# Fitting a nanobody to an archaeal RelE/StbE toxin

How does a protein grip a surface where hydrocarbon and positive charge lie side by side? That is the problem posed by this site on an archaeal type II toxin-antitoxin mRNA interferase of the RelE/StbE family. Its helices mix leucines and isoleucines with lysines, and a nearby strand offers backbone hydrogen bonds. Our binder is a 115-residue nanobody.

Target sequence: MKYKLQLSNKTLKHLKKLDKYQKIEIIKVFQRIVDNPYMFKPLRYELKGYYRARIGRYRIIFKIDKDIVFIVGIEHRKKAY

Starting nanobody: QVQLVESGGALVQPGGSLRLSCAASGFISNILMTRWYRQAPGKEREWVAGMFVEDGVTSYEDSVKGRFTISRDDARNTVYLQMNSLKPEDTAVYYCNVLSTLSYWGQGTQVTVSS

Predicted starting complex, target first:
């Protein structure tokens, strides 16, 4: 197995609150990330070393360490935190 | 140290059905989703199905949609993959995965579809 996902408890709680269509997309996007995480858009400047995947109005921020993909957060585009 | 164990793999003729099971040896807190993967000889491991545990939202890889069903029995802490209308192309080792804050994997169970 190439990559293993890890999540924070905060991110896990956020994912549980998504609606049905967002959850279907998350299942698919997580698989795409672990299949080839380096194919996603790298972030720059203060977030250098992190990557981004989009799901509609949300984005998933992650980083890669050896065989682990850390899901750092999921953010709504309008809430710029 | 929690271990996942798959079972139910067998030799079956095309058009047949199998039900795979995946059980955890201990408690895993805050499970987000369960997933099934498969790996055919000489191929890379591919995702088959996934399910959010709390509300049962599912998604399937296109080639198995309508034929495979992922489900969970909360009382037995067991995940299933019902496989119907099996084809030779479904021949693979099938792996169970549980995602919490960490990822847990089983050792796999062999499914062979051949006449």
């Amino acid at each position: 197995m190439k990559y293993k996902l890890q999540l924070s408890n905060k991110t896990l709680k956020h994912l549980k609150k998504l609606d049905k269509y967002q959850k279907i997309e998350i299942i698919k996007v997580f698989q795409r990330i672990v299949d080839n995480p380096y194919m996603f858009k790298p972030l720059r400047y203060e977030l250098k070393g992190y990557y981004r995947a989009r799901i509609g109005r949300y984005r998933i921020i992650f980083k890669i360490d050896k065989d682990i993909v850390f899901i750092v957060g999921i953010e709504h585009r309008k809430k710029a935190y | 140290q929690v271990q996942l164990v798959e079972s139910g793999g067998a030799l079956v003729q095309p058009g047949g059905s199998l039900r795979l099971s995946c059980a955890a040896s201990g408690f895993i807190s805050n499970i987000l989703m369960t997933r099934w993967y498969r790996q055919a000889p000489g191929k890379e491991r591919e995702w088959v199905a996934g399910m959010f545990v709390e509300d049962g939202v599912t998604s399937y890889e296109d080639s198995v949609k309508g034929r495979f069903t992922i489900s969970r029995d909360d009382a037995r802490n067991t995940v299933y993959l019902q496989m119907n209308s099996l084809k030779p192309e479904d021949t693979a080792v099938y792996y169970c995965n549980v995602l919490s804050t960490l990822s847990y994997w089983g050792q796999g169970t062999q499914v062979t579809v051949s006449s």

Every structure here is a computed model, and every binding outcome is a prediction drawn from such models. Numbering runs sequentially along each chain and follows no antibody scheme.

At the start, the nanobody's CDR1 and CDR2 loops lie against the target's helices, while CDR3 runs along target Leu5 to Asn9. From the framework, Tyr37 and Trp47 meet target Gln31. Each candidate mutates the running best, initially this starting design, and is compared with it. Mutations carry forward only when the candidate becomes the new running best.

## Candidate 1: D55E+S103A

Asp55 in CDR2 forms a salt bridge with target Lys23, while Ser103 in CDR3 only grazes target Leu5. Within the binder, the D55E+S103A change sharply decreases predicted affinity for the target.

No reliable pose emerges. Glutamate keeps the charge but may overreach the lysine, and alanine removes a hydroxyl near the strand. Either could be responsible.

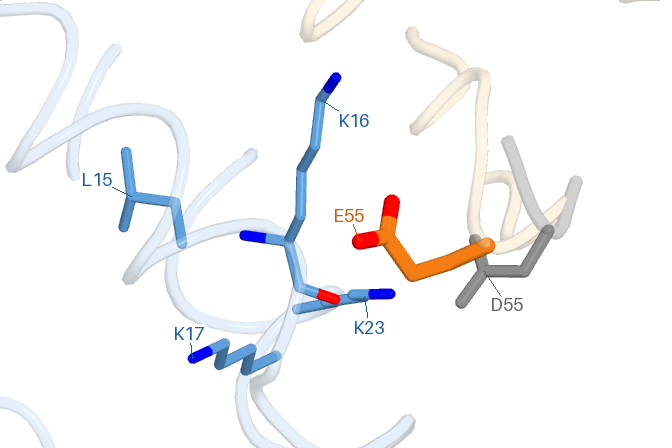
D55E, laid onto the earlier design's pose, near target Leu15, Lys16, Lys17 and Lys23, with the old side chain gray, the new one orange and target residues blue. The close-ups each come from a single predicted structure, whose polar contacts are dashed; only those that persist from model to model count as bonds in the text.

## Candidate 2: S59A

Ser59 in CDR2 rests against Ile27 on a target helix. The predicted binding outcome for S59A, with the running best as the point of comparison, is a gain.

Ala59 keeps that contact. An isoleucine side chain cannot hydrogen-bond to a hydroxyl, so a plain methyl group is probably the easier neighbor to bury. This candidate becomes the running best.

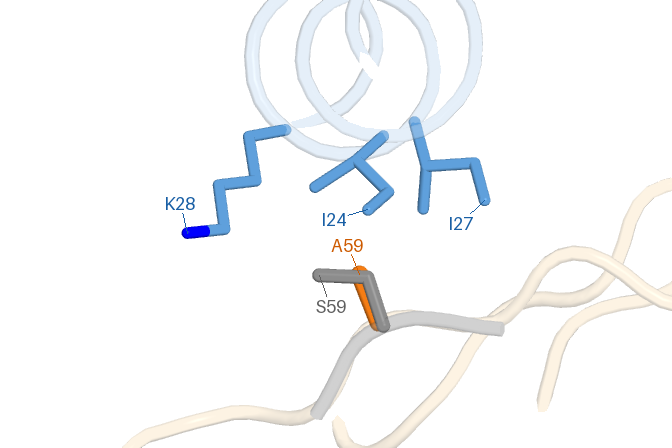
S59A beside target Ile24, Ile27 and Lys28.

## Candidate 3: D55W

Binder Asp55, the salt-bridge partner of target Lys23, now changes alone. The binder bearing D55W is predicted to underperform the running best by a wide margin.

The complex cannot be modelled with confidence. Tryptophan removes the negative charge and adds a large ring system, and both may be costly here.

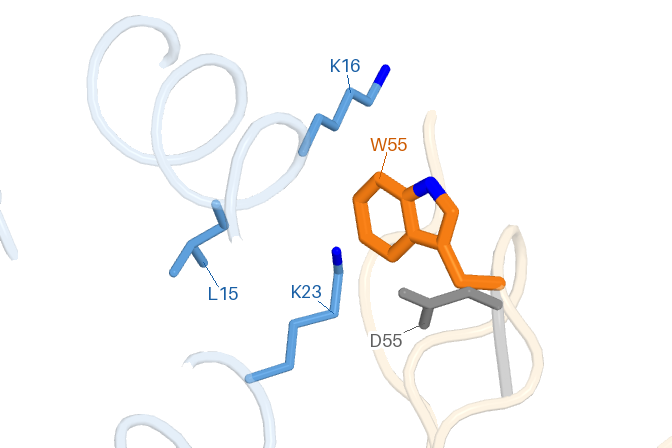
D55W near target Leu15, Lys16 and Lys23.

## Candidate 4: L32G

Leu32 in CDR1 nestles against the target's helical Leu12 and Leu15. The way I read the prediction, L32G is a loss for binding.

Gly32 scarcely reaches Leu12, and binder Thr101 loses its packing against target Leu7. A new salt bridge from binder Glu54 to target Lys23 apparently cannot make up for the missing hydrophobic contact.

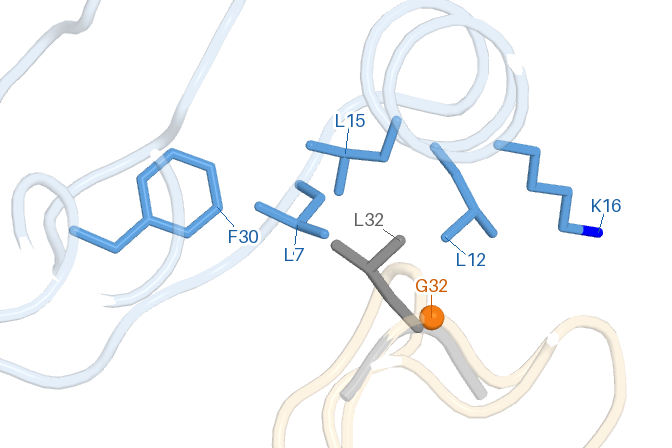
L32G with target Leu7, Leu12, Leu15, Lys16 and Phe30.

## Candidate 5: N30F+L99F

Asn30 in CDR1 lies against target Leu12, and Leu99 in CDR3 sits among target Leu5, Leu7 and Phe30. The N30F+L99F change greatly lowers the binder's predicted affinity.

There is no trustworthy pose to inspect. Both sites have nonpolar neighbors, but a rigid ring also needs room. Crowding is plausible, though this pair cannot tell us where.

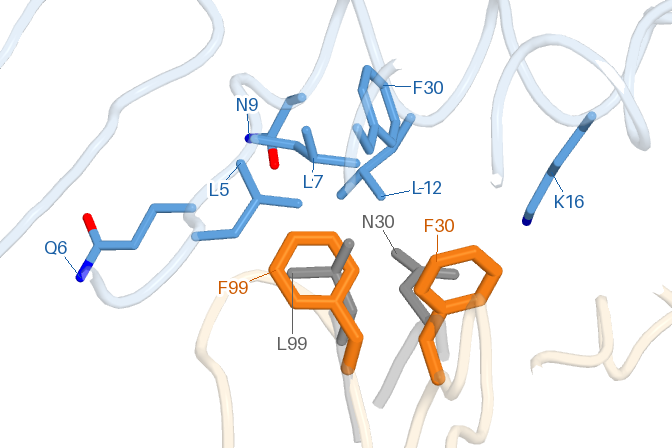
N30F+L99F among target Leu5, Leu7, Asn9, Leu12 and Phe30.

## Candidate 6: S103T

In the running best, Ser103 of CDR3 hydrogen-bonds to the backbone of target Leu5, including a link between the two main chains. Against that design, the computed outcome for S103T is a gain.

Thr103 still bonds to the Leu5 backbone, although the main-chain link no longer appears, so the contacts do not explain the result. Threonine's preference for extended conformations may suit a position beside a strand. The running best now carries S59A+S103T.

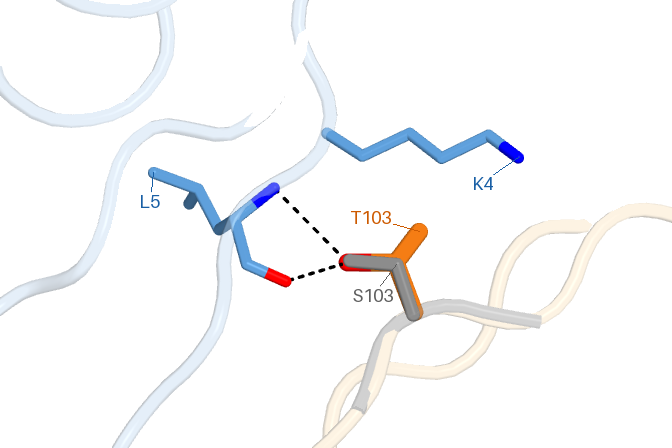
S103T beside target Lys4 and Leu5.

## Candidate 7: L99F

Binder Leu99, currently pressed against target Leu5 and Phe30, is mutated by itself. The binder bearing L99F falls far short of the running best in predicted binding.

No dependable pose is found. L99F is thus damaging without N30F, whose own effect remains unknown. A flat ring probably fits this hydrophobic cluster less well than branched leucine.

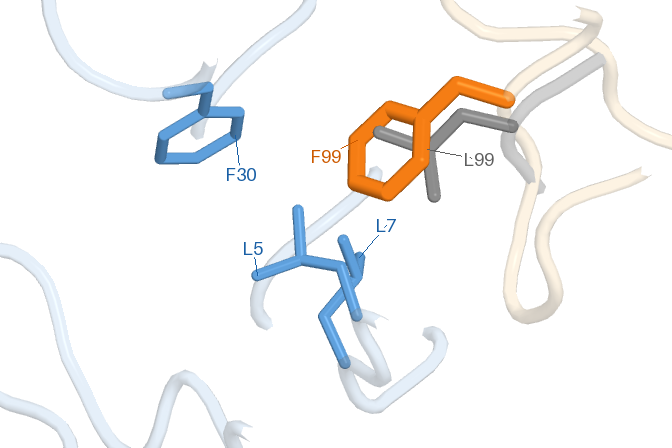
L99F with target Leu5, Leu7 and Phe30.

## Candidate 8: G50V

Gly50 in CDR2 makes only glancing contact with target Ile27. As I see the models, G50V is a large loss for binding.

Val50 does pack against Ile27, but binder Met33 loses its contact with that same residue, and binder Ala59 parts from target Lys28. The added side chain seems to act as a wedge, making its own contact at its neighbors' expense.

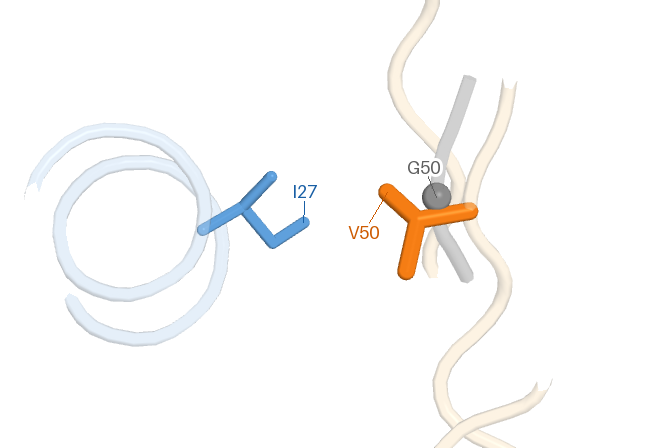
G50V beside target Ile27.

## Candidate 9: S100I

Ser100 in CDR3 lightly brushes target Leu7 and Leu12. Within the binder, the S100I change steeply reduces predicted affinity.

The model settles on no credible pose. Nearby leucines might seem to invite a hydrophobic residue, but the space or the loop's shape may demand a small one.

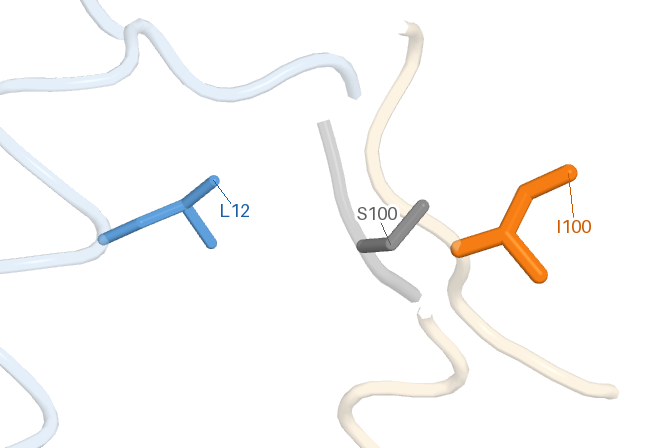
S100I near target Leu12.

## Candidate 10: E54W

Glu54 in CDR2 sits just within reach of target Lys16. Relative to the running best, the predicted outcome for E54W is a heavy loss.

Trp54 lies against Lys16, so direct contact actually increases. The likely cost is giving up a negative charge on a lysine-rich surface, perhaps compounded by the ring's bulk.

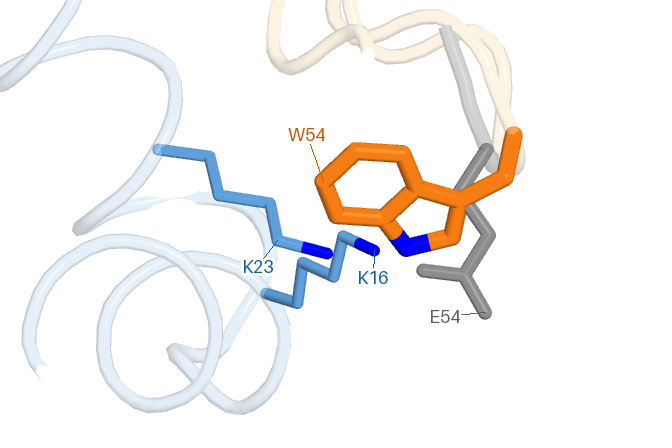
E54W near target Lys16 and Lys23.

## Candidate 11: L32S

We return to binder Leu32 and its contacts with target Leu12 and Leu15. The binder bearing L32S is predicted to perform far below the running best.

No convincing complex results. Like glycine, serine is too short to replace leucine's packing, and it also brings a hydroxyl to a nonpolar patch, which may account for the larger penalty.

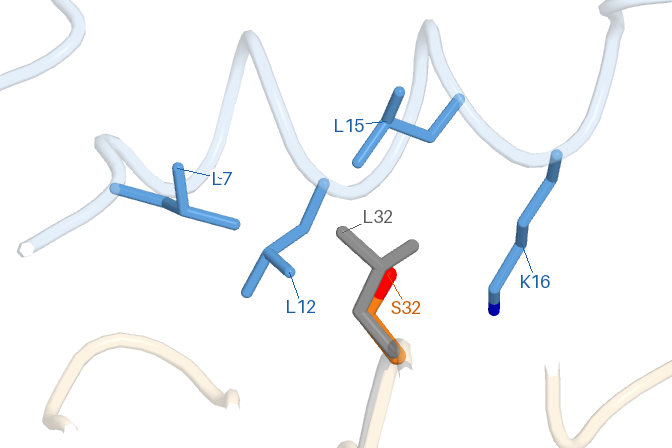
L32S with target Leu7, Leu12, Leu15 and Lys16.

## Candidate 12: A59S

Binder Ala59 now touches target Ile27 and Lys28, and this mutation restores the original serine. On my reading of the prediction, A59S is a major loss for binding.

Ser59 keeps the Ile27 contact but loses Lys28. The reversal agrees with candidate 2, this time with Thr103 present, and supports the inference that this spot prefers a nonpolar group.

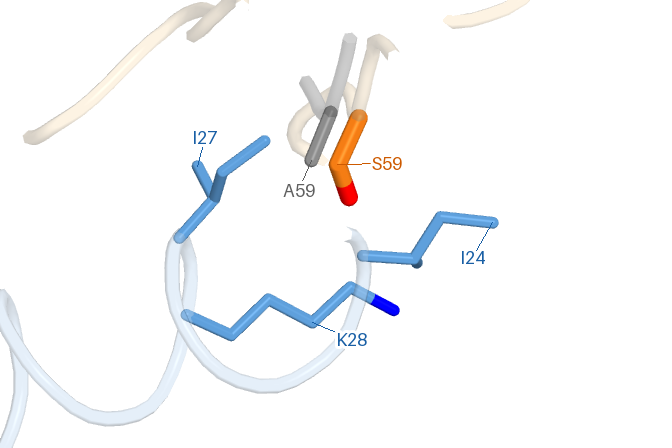
A59S beside target Ile24, Ile27 and Lys28.

## Candidate 13: S100R

Binder Ser100, on the fringe of target Leu7 and Leu12, becomes arginine. The S100R change decreases the binder's predicted affinity.

Arg100 stays just as peripheral. Binder Asn30 gains a hydrogen bond to target Lys16 and binder Met33 reaches target Ile26, but binder Leu32 comes away from target Leu12. Both replacements at position 100 suggest that bulk is unwelcome, with flexible arginine perhaps easier to accommodate than isoleucine.

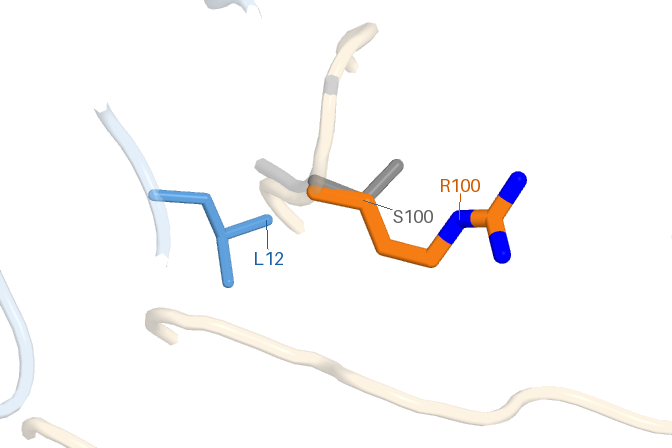
S100R near target Leu12.

## Candidate 14: L32M+L102M

Leu32 in CDR1 covers target Leu12 and Leu15, while Leu102 in CDR3 leans on target Gln6. Taking the running best as reference, the computed outcome for L32M+L102M is a large loss.

Met32 keeps both leucine contacts and adds target Lys16. Met102, however, only skims target Leu5 and Gln6, and binder Thr101 loses its packing on target Asn9. A loosened CDR3 is a reasonable explanation, but neither mutation is isolated.

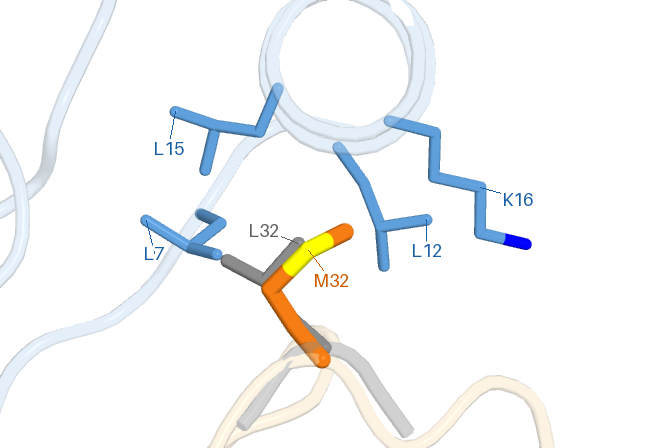
L32M with target Leu7, Leu12, Leu15 and Lys16.

## Candidate 15: L99A

Here binder Leu99, which contacts target Leu5 and Phe30, is shortened. In the prediction, the binder bearing L99A badly underperforms the running best.

Its pose is too uncertain to interpret. Alanine probably leaves a gap where phenylalanine brought too much bulk, suggesting that the site selects for size and shape as well as hydrophobicity.

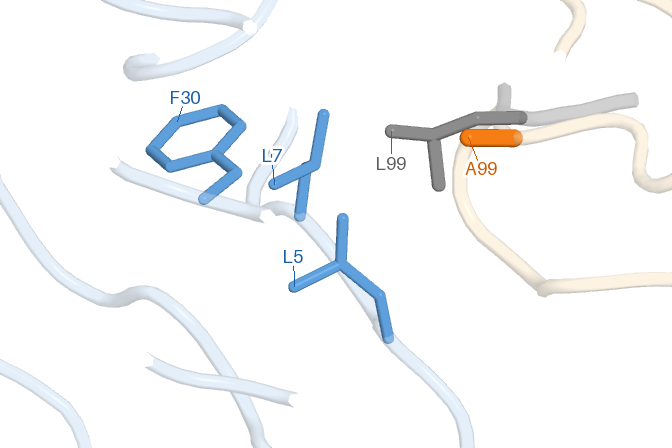
L99A with target Leu5, Leu7 and Phe30.

## Candidate 16: E54D+T58S

Both positions lie in CDR2, where Glu54 grazes target Lys16 and Thr58 grazes target Ile24 and Ile27. The way I see it, E54D+T58S is a predicted gain for binding.

Asp54 and Ser58 make the same faint contacts, which leaves the gain unexplained. The pair trims both side chains while preserving the charge and the hydroxyl, possibly easing the loop's fit. Neither mutation can take the credit alone, and both join S59A+S103T in the running best.

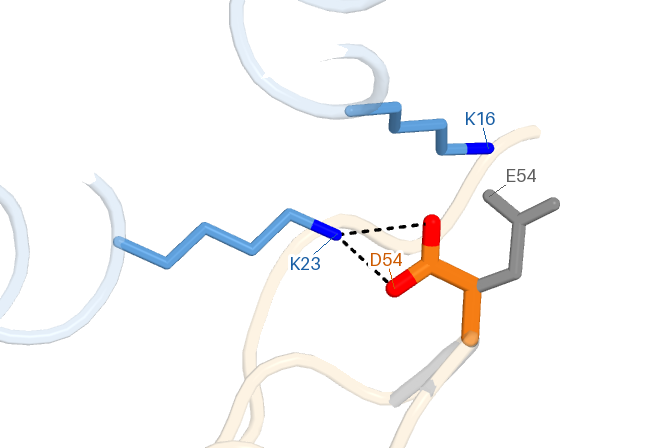
E54D near target Lys16 and Lys23.

## Candidate 17: D55W

Binder Asp55 still pairs with target Lys23, now with Asp54 next door. In this setting, the D55W change greatly decreases predicted affinity.

As in candidate 3, no reliable pose appears. The neighboring aspartate evidently cannot rescue the substitution, consistent with a need for a compact acid at position 55 itself.

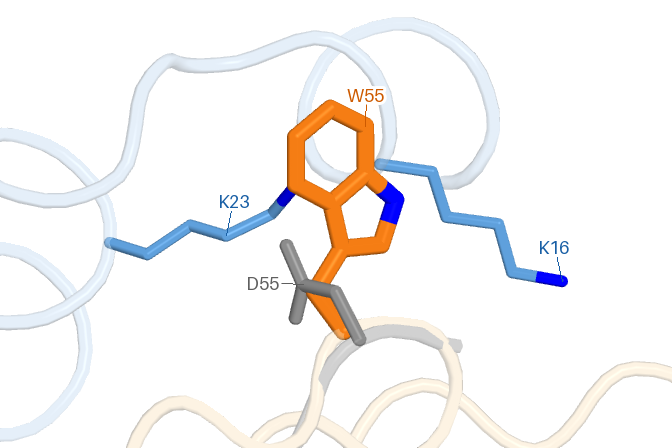
D55W near target Lys16 and Lys23.

## Candidate 18: R35Y+F52L

Arg35 in CDR1 has slight contact with target Leu5 and Gln31, while Phe52 in CDR2 spans target Leu15, Lys23, Ile26 and Ile27. Compared with the running best, the predicted outcome for R35Y+F52L is a severe loss.

Tyr35 packs on Ile27 and Gln31 and hydrogen-bonds to the Ile27 backbone, but Leu52 retains only Lys23 and Ile27. Binder Tyr37 loses its hold on Gln31, and binder Asn30 its hydrogen bond to target Asn9. Binder Thr103 and Trp105 pick up target Lys4 and Lys2, respectively, while binder Arg45 comes close to the like-charged Lys2. The nanobody seems to shift into a poorer fit, and either mutation could drive that.

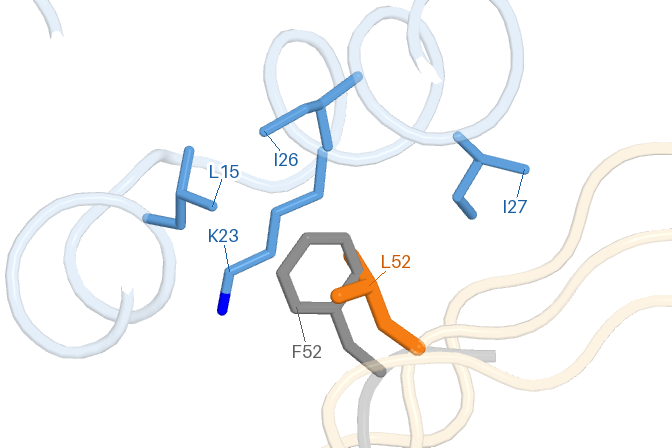
F52L with target Leu15, Lys23, Ile26 and Ile27.

## Candidate 19: I31F+T103E

Ile31 in CDR1 just touches target Lys16, and Thr103 in CDR3 hydrogen-bonds to the backbone of target Leu5. The binder bearing I31F+T103E is predicted to perform much like the running best.

The backbone of Phe31 hydrogen-bonds to Lys16, while Glu103 keeps a bond to the Leu5 backbone and also packs against that residue. Both changes may be tolerated, or their effects may cancel. The running best stays as it is.

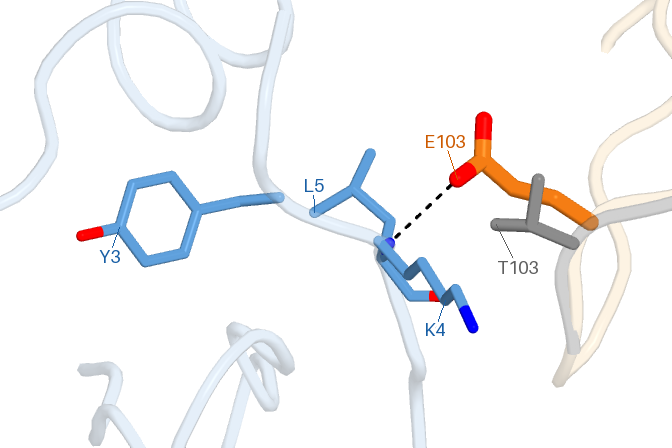
T103E beside target Tyr3, Lys4 and Leu5.

## What this target wants from a binder

The best design overall is candidate 16, carrying E54D+T58S+S59A+S103T. Its interface is modelled with confidence, and it is predicted to bind far better than the starting nanobody.

Final sequence: QVQLVESGGALVQPGGSLRLSCAASGFISNILMTRWYRQAPGKEREWVAGMFVDDGVSAYEDSVKGRFTISRDDARNTVYLQMNSLKPEDTAVYYCNVLSTLTYWGQGTQVTVSS

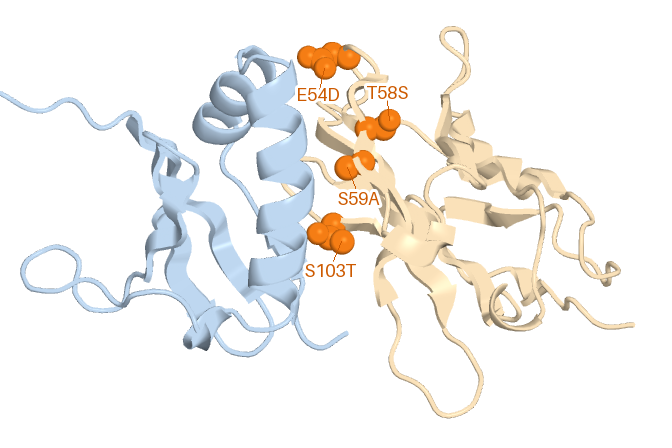
The whole final complex, with the target pale blue, the binder pale orange and the side chains that differ from the start shown as orange spheres.

The predictions favor a closely fitted hydrophobic center. That means leucine at binder position 32 against target Leu12 and Leu15, and leucine at 99 against target Leu5, Leu7 and Phe30. Binder Met33 and Phe52 cover target Ile26 and Ile27, while framework Tyr37 and Trp47 hold target Gln31, though none of these four is tested alone.

Around that center, the models prefer small residues: glycine at binder position 50 and alanine at 59 beside target Ile27, and serine at 100. They also favor short acids facing the lysines, with binder Asp55 bridging to target Lys23 and Asp54, adopted together with Ser58, near target Lys16. Along the target's Leu5 to Leu7 stretch, binder Thr101 and Thr103 supply hydrogen bonds to the backbone, and threonine is preferred over serine at 103. A possible liability remains where binder Lys65 approaches target Lys28.

The predictions argue against shrinking Leu32, resizing Leu99, enlarging positions 50 or 100, returning a hydroxyl to 59, and trading either CDR2 acid for tryptophan. On this surface they reward modest adjustments that preserve the existing fit, and an added contact is often no sign of a better design.